# Designing a minibinder for a Sphaerochaeta cupin domain

The target is a cupin domain-containing protein from Sphaerochaeta, possibly just one domain of it.

Target sequence: MNKLNYDDTTEITMAPGVSRRVLSHTPELMLVEVTFASGAIVPVHSHPHQQISYIKAGRFSFTNKGESEEAGPGDSLAFASNVEHGVSCLEDGVVLDCFTPAREDFL

Starting 92-residue minibinder: QYYDFEFDEAEDEEEALELFEEYLEEAGEDISKALYVISALLIAAKKNGLDIKELYEPMLEAVEYYMEIAEGKKSYQLQLEILKKNLEKAAQ

Predicted structure:
């Protein structure tokens, strides 16, 4: 068991009003905490990693394949490899992103 | 890749708009870059107490310009529509 203490993690700015903290990870799994300010937008993009996003706090609109869905605390979304997606933060919030394989570009 | 915008260093709305225009010129027709620039100004204005009503028309004009560029790109259009609603709410 390899516990990571939250206070030992590093906050990295990803975009205006968006920051991440890489949490526990292995080569095959990575958990990331992403913190958003209201009004922040991550434009549509894609990556080879599969992703699950779990909404810890706040309110968001997720955009995928020309559709959008609002999501709030307790909701989760799954994105297969290379699926285009974007995120718009409606109320200050936190999303937990799980990737497989790990996002080596975050290390 | 993220963008590092210097809106927090603007002392007033005029300086913020000068930076905004420069960053939008650099973005050109890149909708993703424009989304970052416009949302960054909105976030910085709220954080630093700039008068969003003075910033509103230039930001709205930018959203409308990029909406035309996003013709046929429905996902970008949806994000621009959300940004427009965020601007309208913030300017009230």

The site spans strands and loops around target Ala15–Pro16, Gly39–Val44 and Thr63–Glu67. The binder faces it with helices 2 and 4 and its N-terminal loop. Every structure and outcome here is a computed prediction, and no binding was measured. Substitutions always belong to the binder and are made on the working design, the best one so far.

1. The first design is F5D/K74Y/Q79Y. Loop residue Phe5 rests on target Pro16. In helix 4, Lys74 meets target Gly66, while Gln79 hydrogen-bonds to the backbone of target Val42 and Val44. Predicted affinity falls sharply, and no reliable pose emerges. Losing the glutamine's hydrogen bonds is a plausible cause, though the three effects cannot be separated.

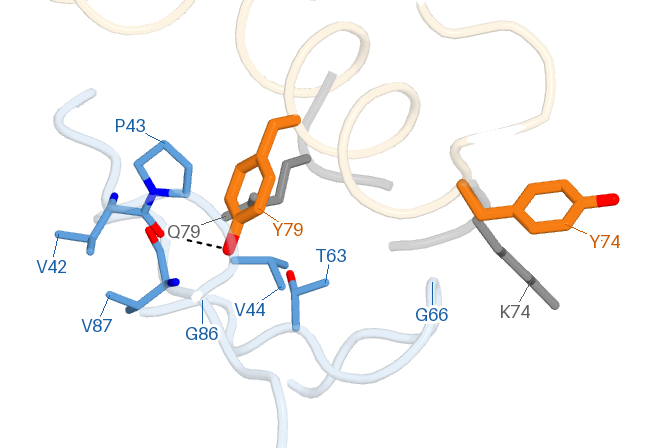
Q79Y and K74Y near target Val42, Val44 and Gly66, with old side chains gray, new ones orange and target residues blue. Only one of the repeated predictions is pictured each time, with dashes for its possible hydrogen bonds; a bond that most other predictions lack is treated as absent in the text.

2. Y2F/Y36L/A40P alters Tyr2, which grazes target Thr13 and Met14, and two helix 2 residues: Tyr36, against target Ala15, Pro16 and Pro43, and Ala40, against Pro16. The modelled interaction gets weaker. Leu36 retains only target Pro43, suggesting insufficient reach, and proline may strain the helix.

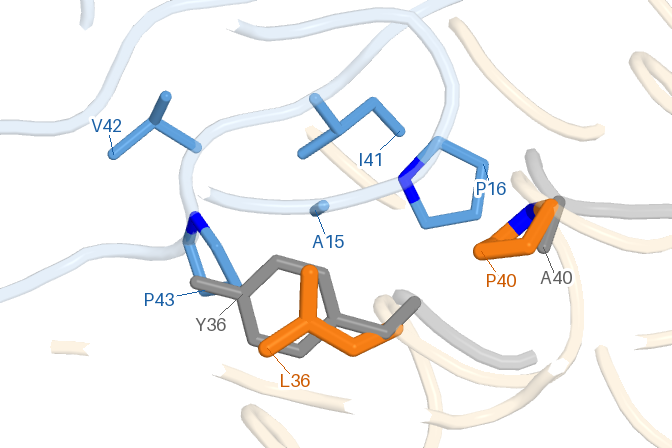
Y36L and A40P beside target Ala15, Pro16 and Pro43.

3. N86D adds a negative charge in helix 4, where Asn86 brushes target Gly39, Cys89 and Leu90. It is predicted to be tolerated, without benefit. Aspartate also makes only glancing contact, so this position probably contributes little. The starting design remains the working design.

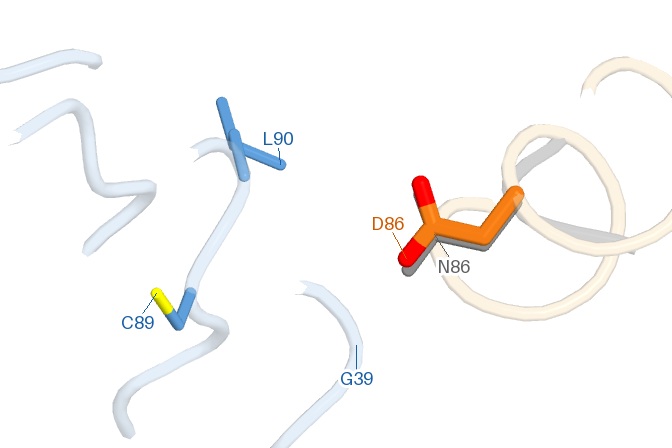
N86D near target Gly39, Cys89 and Leu90.

4. L83K replaces the helix 4 leucine lying against target Ile41. The predicted effect is strongly negative, leaving no dependable pose. Lysine likely brings a charge into a spot that needs nonpolar packing.

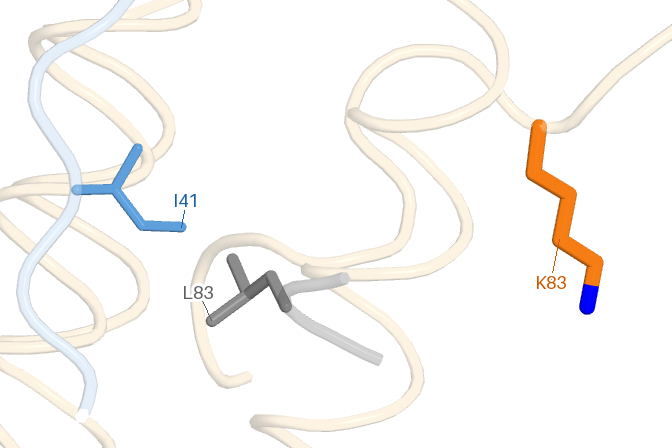
L83K, overlaid on the earlier design's pose, beside target Ile41.

5. I43V trims a methyl group from Ile43, which sits in helix 2 against target Gly39 and Ala40. Predicted affinity rises, and this becomes the working design. Valine keeps both contacts, and binder Ser39 now reaches target Ala40, although Tyr36 loses target Pro16. A smaller side chain may let the helix settle more snugly against the strand.

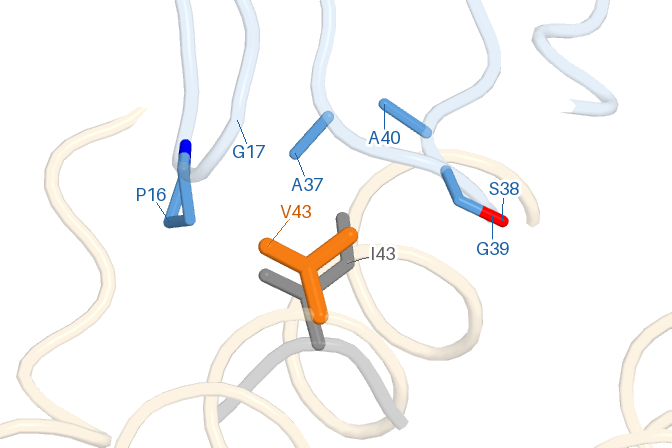
I43V facing target Gly39 and Ala40.

6. I82P changes a helix 4 residue that leans on target Ser88. The design scores far below the working design. Pro82 makes no lasting target contact, and binder Gln79 loses target Thr63. Proline lacks the backbone NH that a helix needs, so it probably distorts this binding segment.

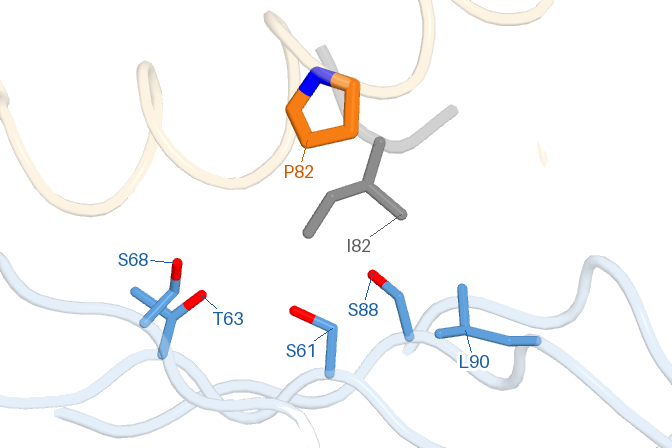
I82P near target Thr63 and Ser88.

7. In Y2F/L35M/Y36M, the original Tyr2 touches target Thr13 and Met14, helix 2's Leu35 touches target Pro43, and Tyr36 touches target Ala15 and Pro43. Predicted affinity falls. Both methionines preserve those contacts, but Phe2 only skims the surface, and binder Ser39 and Val43 each lose a partner. Helix 2 may sit less well, though no single substitution can be blamed.

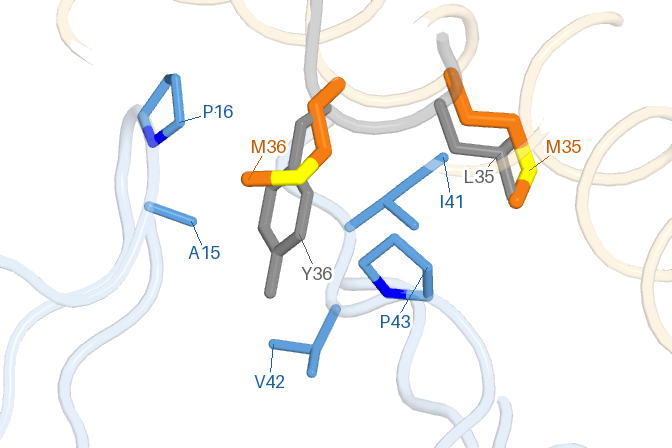
Y36M and L35M beside target Ala15 and Pro43.

8. Y36M/A40G/S75D involves Tyr36, still on target Ala15 and Pro43, Ala40 on target Pro16, and helix 4's Ser75, which touches target Val44 and hydrogen-bonds to the Gly66 backbone. The modelled interaction gets stronger, and all three join I43V in the working design. Met36 adds target Pro16, which Gly40 now scarcely meets, and binder Tyr3 settles onto target Thr13, Ala15 and Pro16. Asp75 adds packing with target Thr63 and Asn64 and a hydrogen bond to the Lys65 backbone. A carboxylate suits a loop's exposed NH groups, perhaps outweighing repulsion from nearby target Glu84, but the gain belongs to the combination.

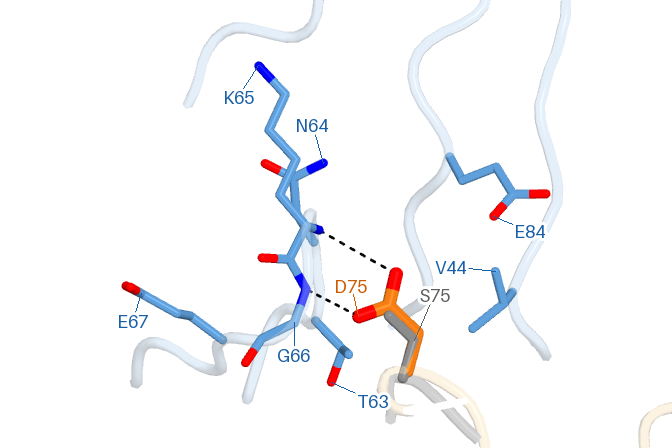
S75D beside the target's Thr63–Gly66 segment and Glu84.

9. Y2L replaces a loop tyrosine that now has no consistent target contact. Predicted affinity is essentially unchanged, so the working design stays. Leu2 reaches target Ile12 and Thr13, but contacts from a potentially mobile terminus may be worth little.

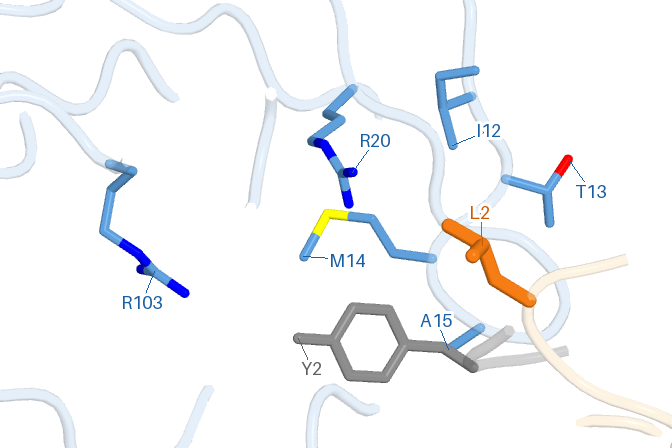
Y2L near target Ile12 and Thr13.

10. D75S/Y76K/Q79M acts on helix 4, where Asp75 bonds to the target's Lys65 and Gly66 backbone, Tyr76 rests on target Val44, and Gln79 bonds to the Val42 and Val44 backbone. The set is predicted to be damaging. Ser75 keeps just the Gly66 bond, and Lys76 still meets Val44. Met79 touches more of the target, including Thr63, Gly86 and Val87, but loses both hydrogen bonds. Extra packing apparently cannot replace the lost polar contacts.

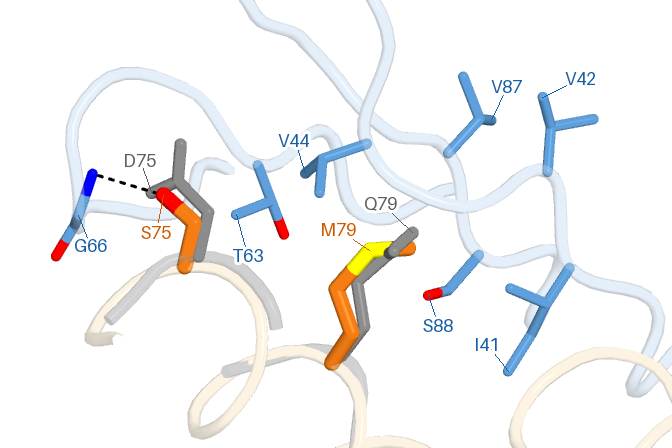
Q79M and D75S near target Val42, Val44, Thr63 and Gly66.

11. Y3N removes the loop's aromatic ring from target Thr13, Ala15 and Pro16. The design scores level with the working design and is not kept. Asn3 holds no contact, but binder Tyr2 takes over Ala15 and Pro16, which may compensate.

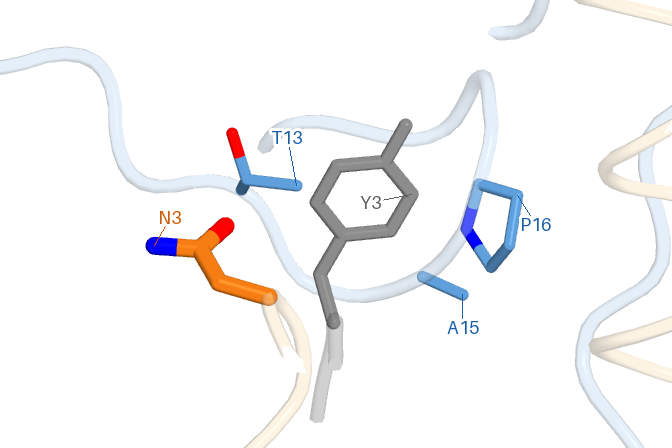
Y3N near target Thr13, Ala15 and Pro16.

12. Y2P/L42V/Q79N changes the unengaged Tyr2, helix 2's Leu42, which grazes target Gly39, and Gln79, with its bonds to target Val42 and Val44. Predicted affinity drops steeply. Positions 2 and 42 remain marginal, while Asn79 loses both hydrogen bonds. Asparagine offers the same amide on a shorter side chain, so reach is the likely problem, although this substitution is not tested alone.

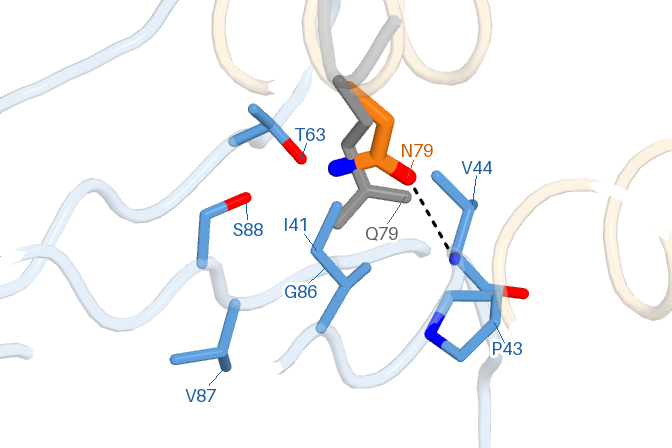
Q79N near target Ile41, Pro43 and Val44.

13. S32L/L42I/L83V alters helix 2's Ser32, on target Pro43, along with Leu42, at the edge of target Gly39, and Leu83, on target Ile41. The modelled interaction gets much weaker. Each new residue keeps its partner, so the contacts hardly explain the size of the loss. Binder Leu35 does lose target Ile41, and the β-branched isoleucine and valine may suit these helices less well than leucine.

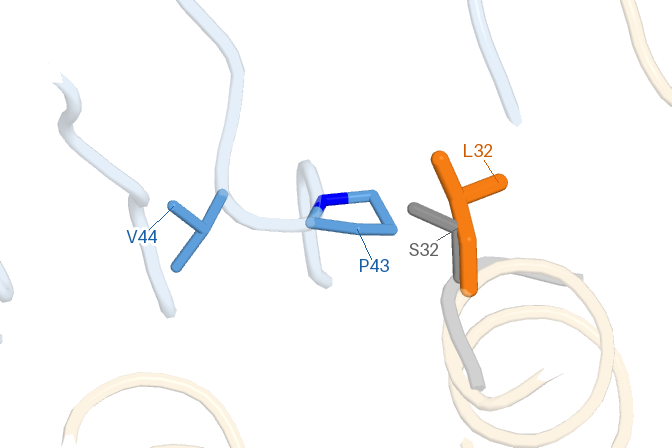
S32L beside target Pro43 and Val44.

14. K74R/Y76I/N86Q modifies three helix 4 residues: Lys74 on target Gly66, Tyr76 on target Val44, and Asn86, loosely beside target Cys89 and Leu90. The predicted effect is neutral, and the set is not retained. Arg74 keeps its contact, and the longer Gln86 bonds to the Cys89 backbone and packs against Leu90. Ile76 only brushes Val44 and binder Tyr3 disengages, so gains and losses may cancel.

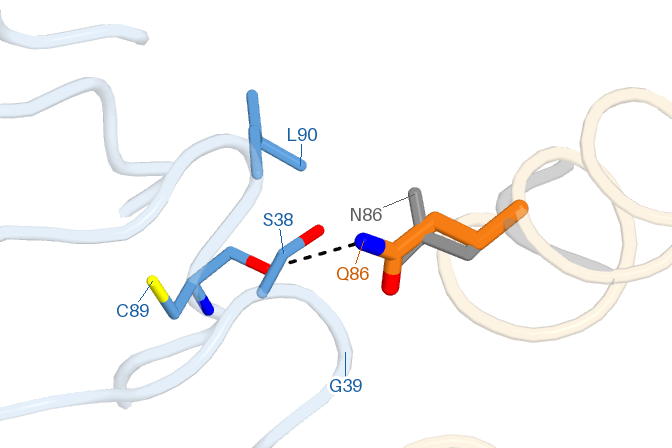
N86Q beside target Cys89 and Leu90.

15. S39N enlarges the helix 2 serine that lies against target Ile41. This is predicted to be severely damaging. Asn39 hydrogen-bonds to the target's Gly39 backbone, but it and binder Leu35 both lose Ile41. The larger amide probably displaces the helix, costing more than the new bond returns.

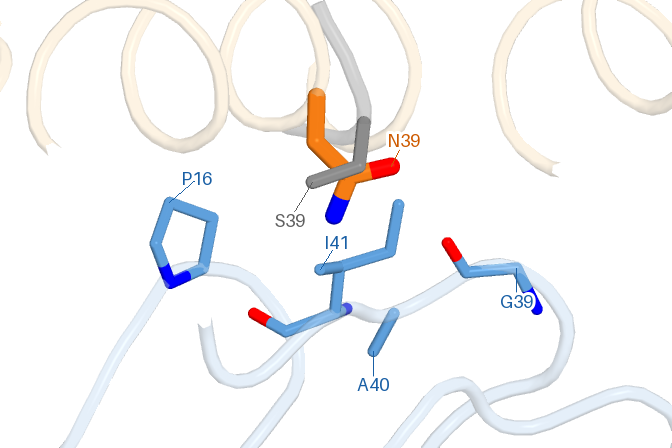
S39N near target Gly39, Ala40 and Ile41.

16. F5K/S32I/K46L replaces Phe5, now only skimming target Pro16, Ser32 on target Pro43, and helix 2's Lys46, which grazes target Ser38. The design scores below the working design. Lys5 has no stable contact, while Ile32 and Leu46 keep their partners. As in design 13, binder Leu35 loses target Ile41, hinting that bulk at position 32 shifts the helix, though neither design isolates it.

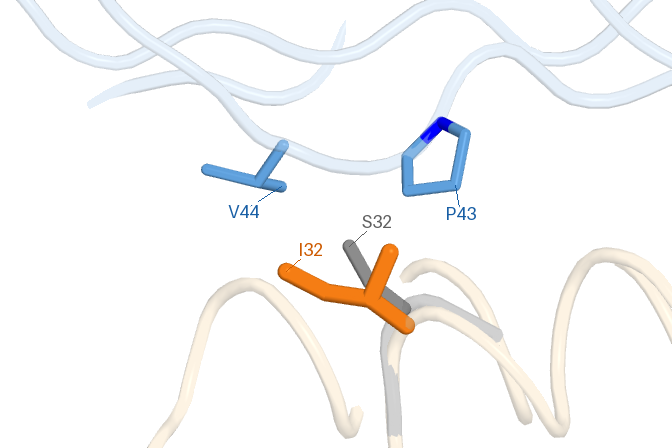
S32I beside target Pro43 and Val44.

The best overall is design 8, carrying Y36M/A40G/I43V/S75D. It scores far above the starting design, and its interface is predicted with confidence.

Final sequence: QYYDFEFDEAEDEEEALELFEEYLEEAGEDISKALMVISGLLVAAKKNGLDIKELYEPMLEAVEYYMEIAEGKKDYQLQLEILKKNLEKAAQ

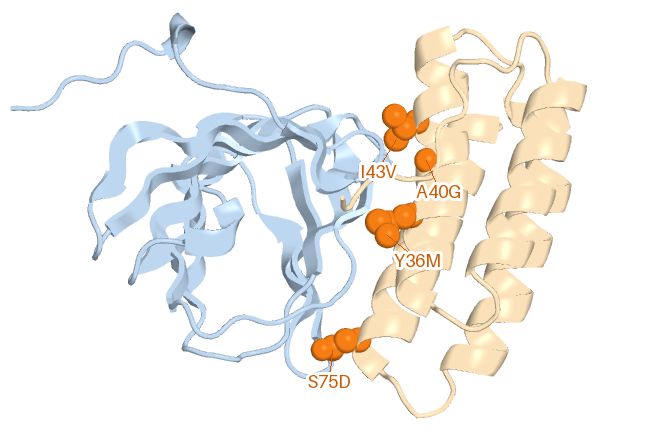
The final complex, with the target pale blue, the binder pale orange and side chains that differ from the start shown as orange spheres.

The predictions favor a binder that covers the target's Ile41 and Pro43 with nonpolar side chains while hydrogen-bonding to nearby backbone. On helix 4, that means leucine at 83, a glutamine at 79 long enough to reach target Val42 and Val44, and aspartate at 75 facing target Lys65 and Gly66. On helix 2, they favor Leu35 against target Ile41 and Pro43, a small serine at 39, and compact valine at 43 against target Gly39 and Ala40. Met36 with Gly40 fits near target Pro16, though, like Asp75, these are supported only as part of a set.

Binder positions 2, 3 and 86 appear more forgiving. The predictions disfavor lysine at 83, proline at 82, a larger amide at 39 and, less certainly, bulk at 32 or any loss of Gln79's hydrogen bonds.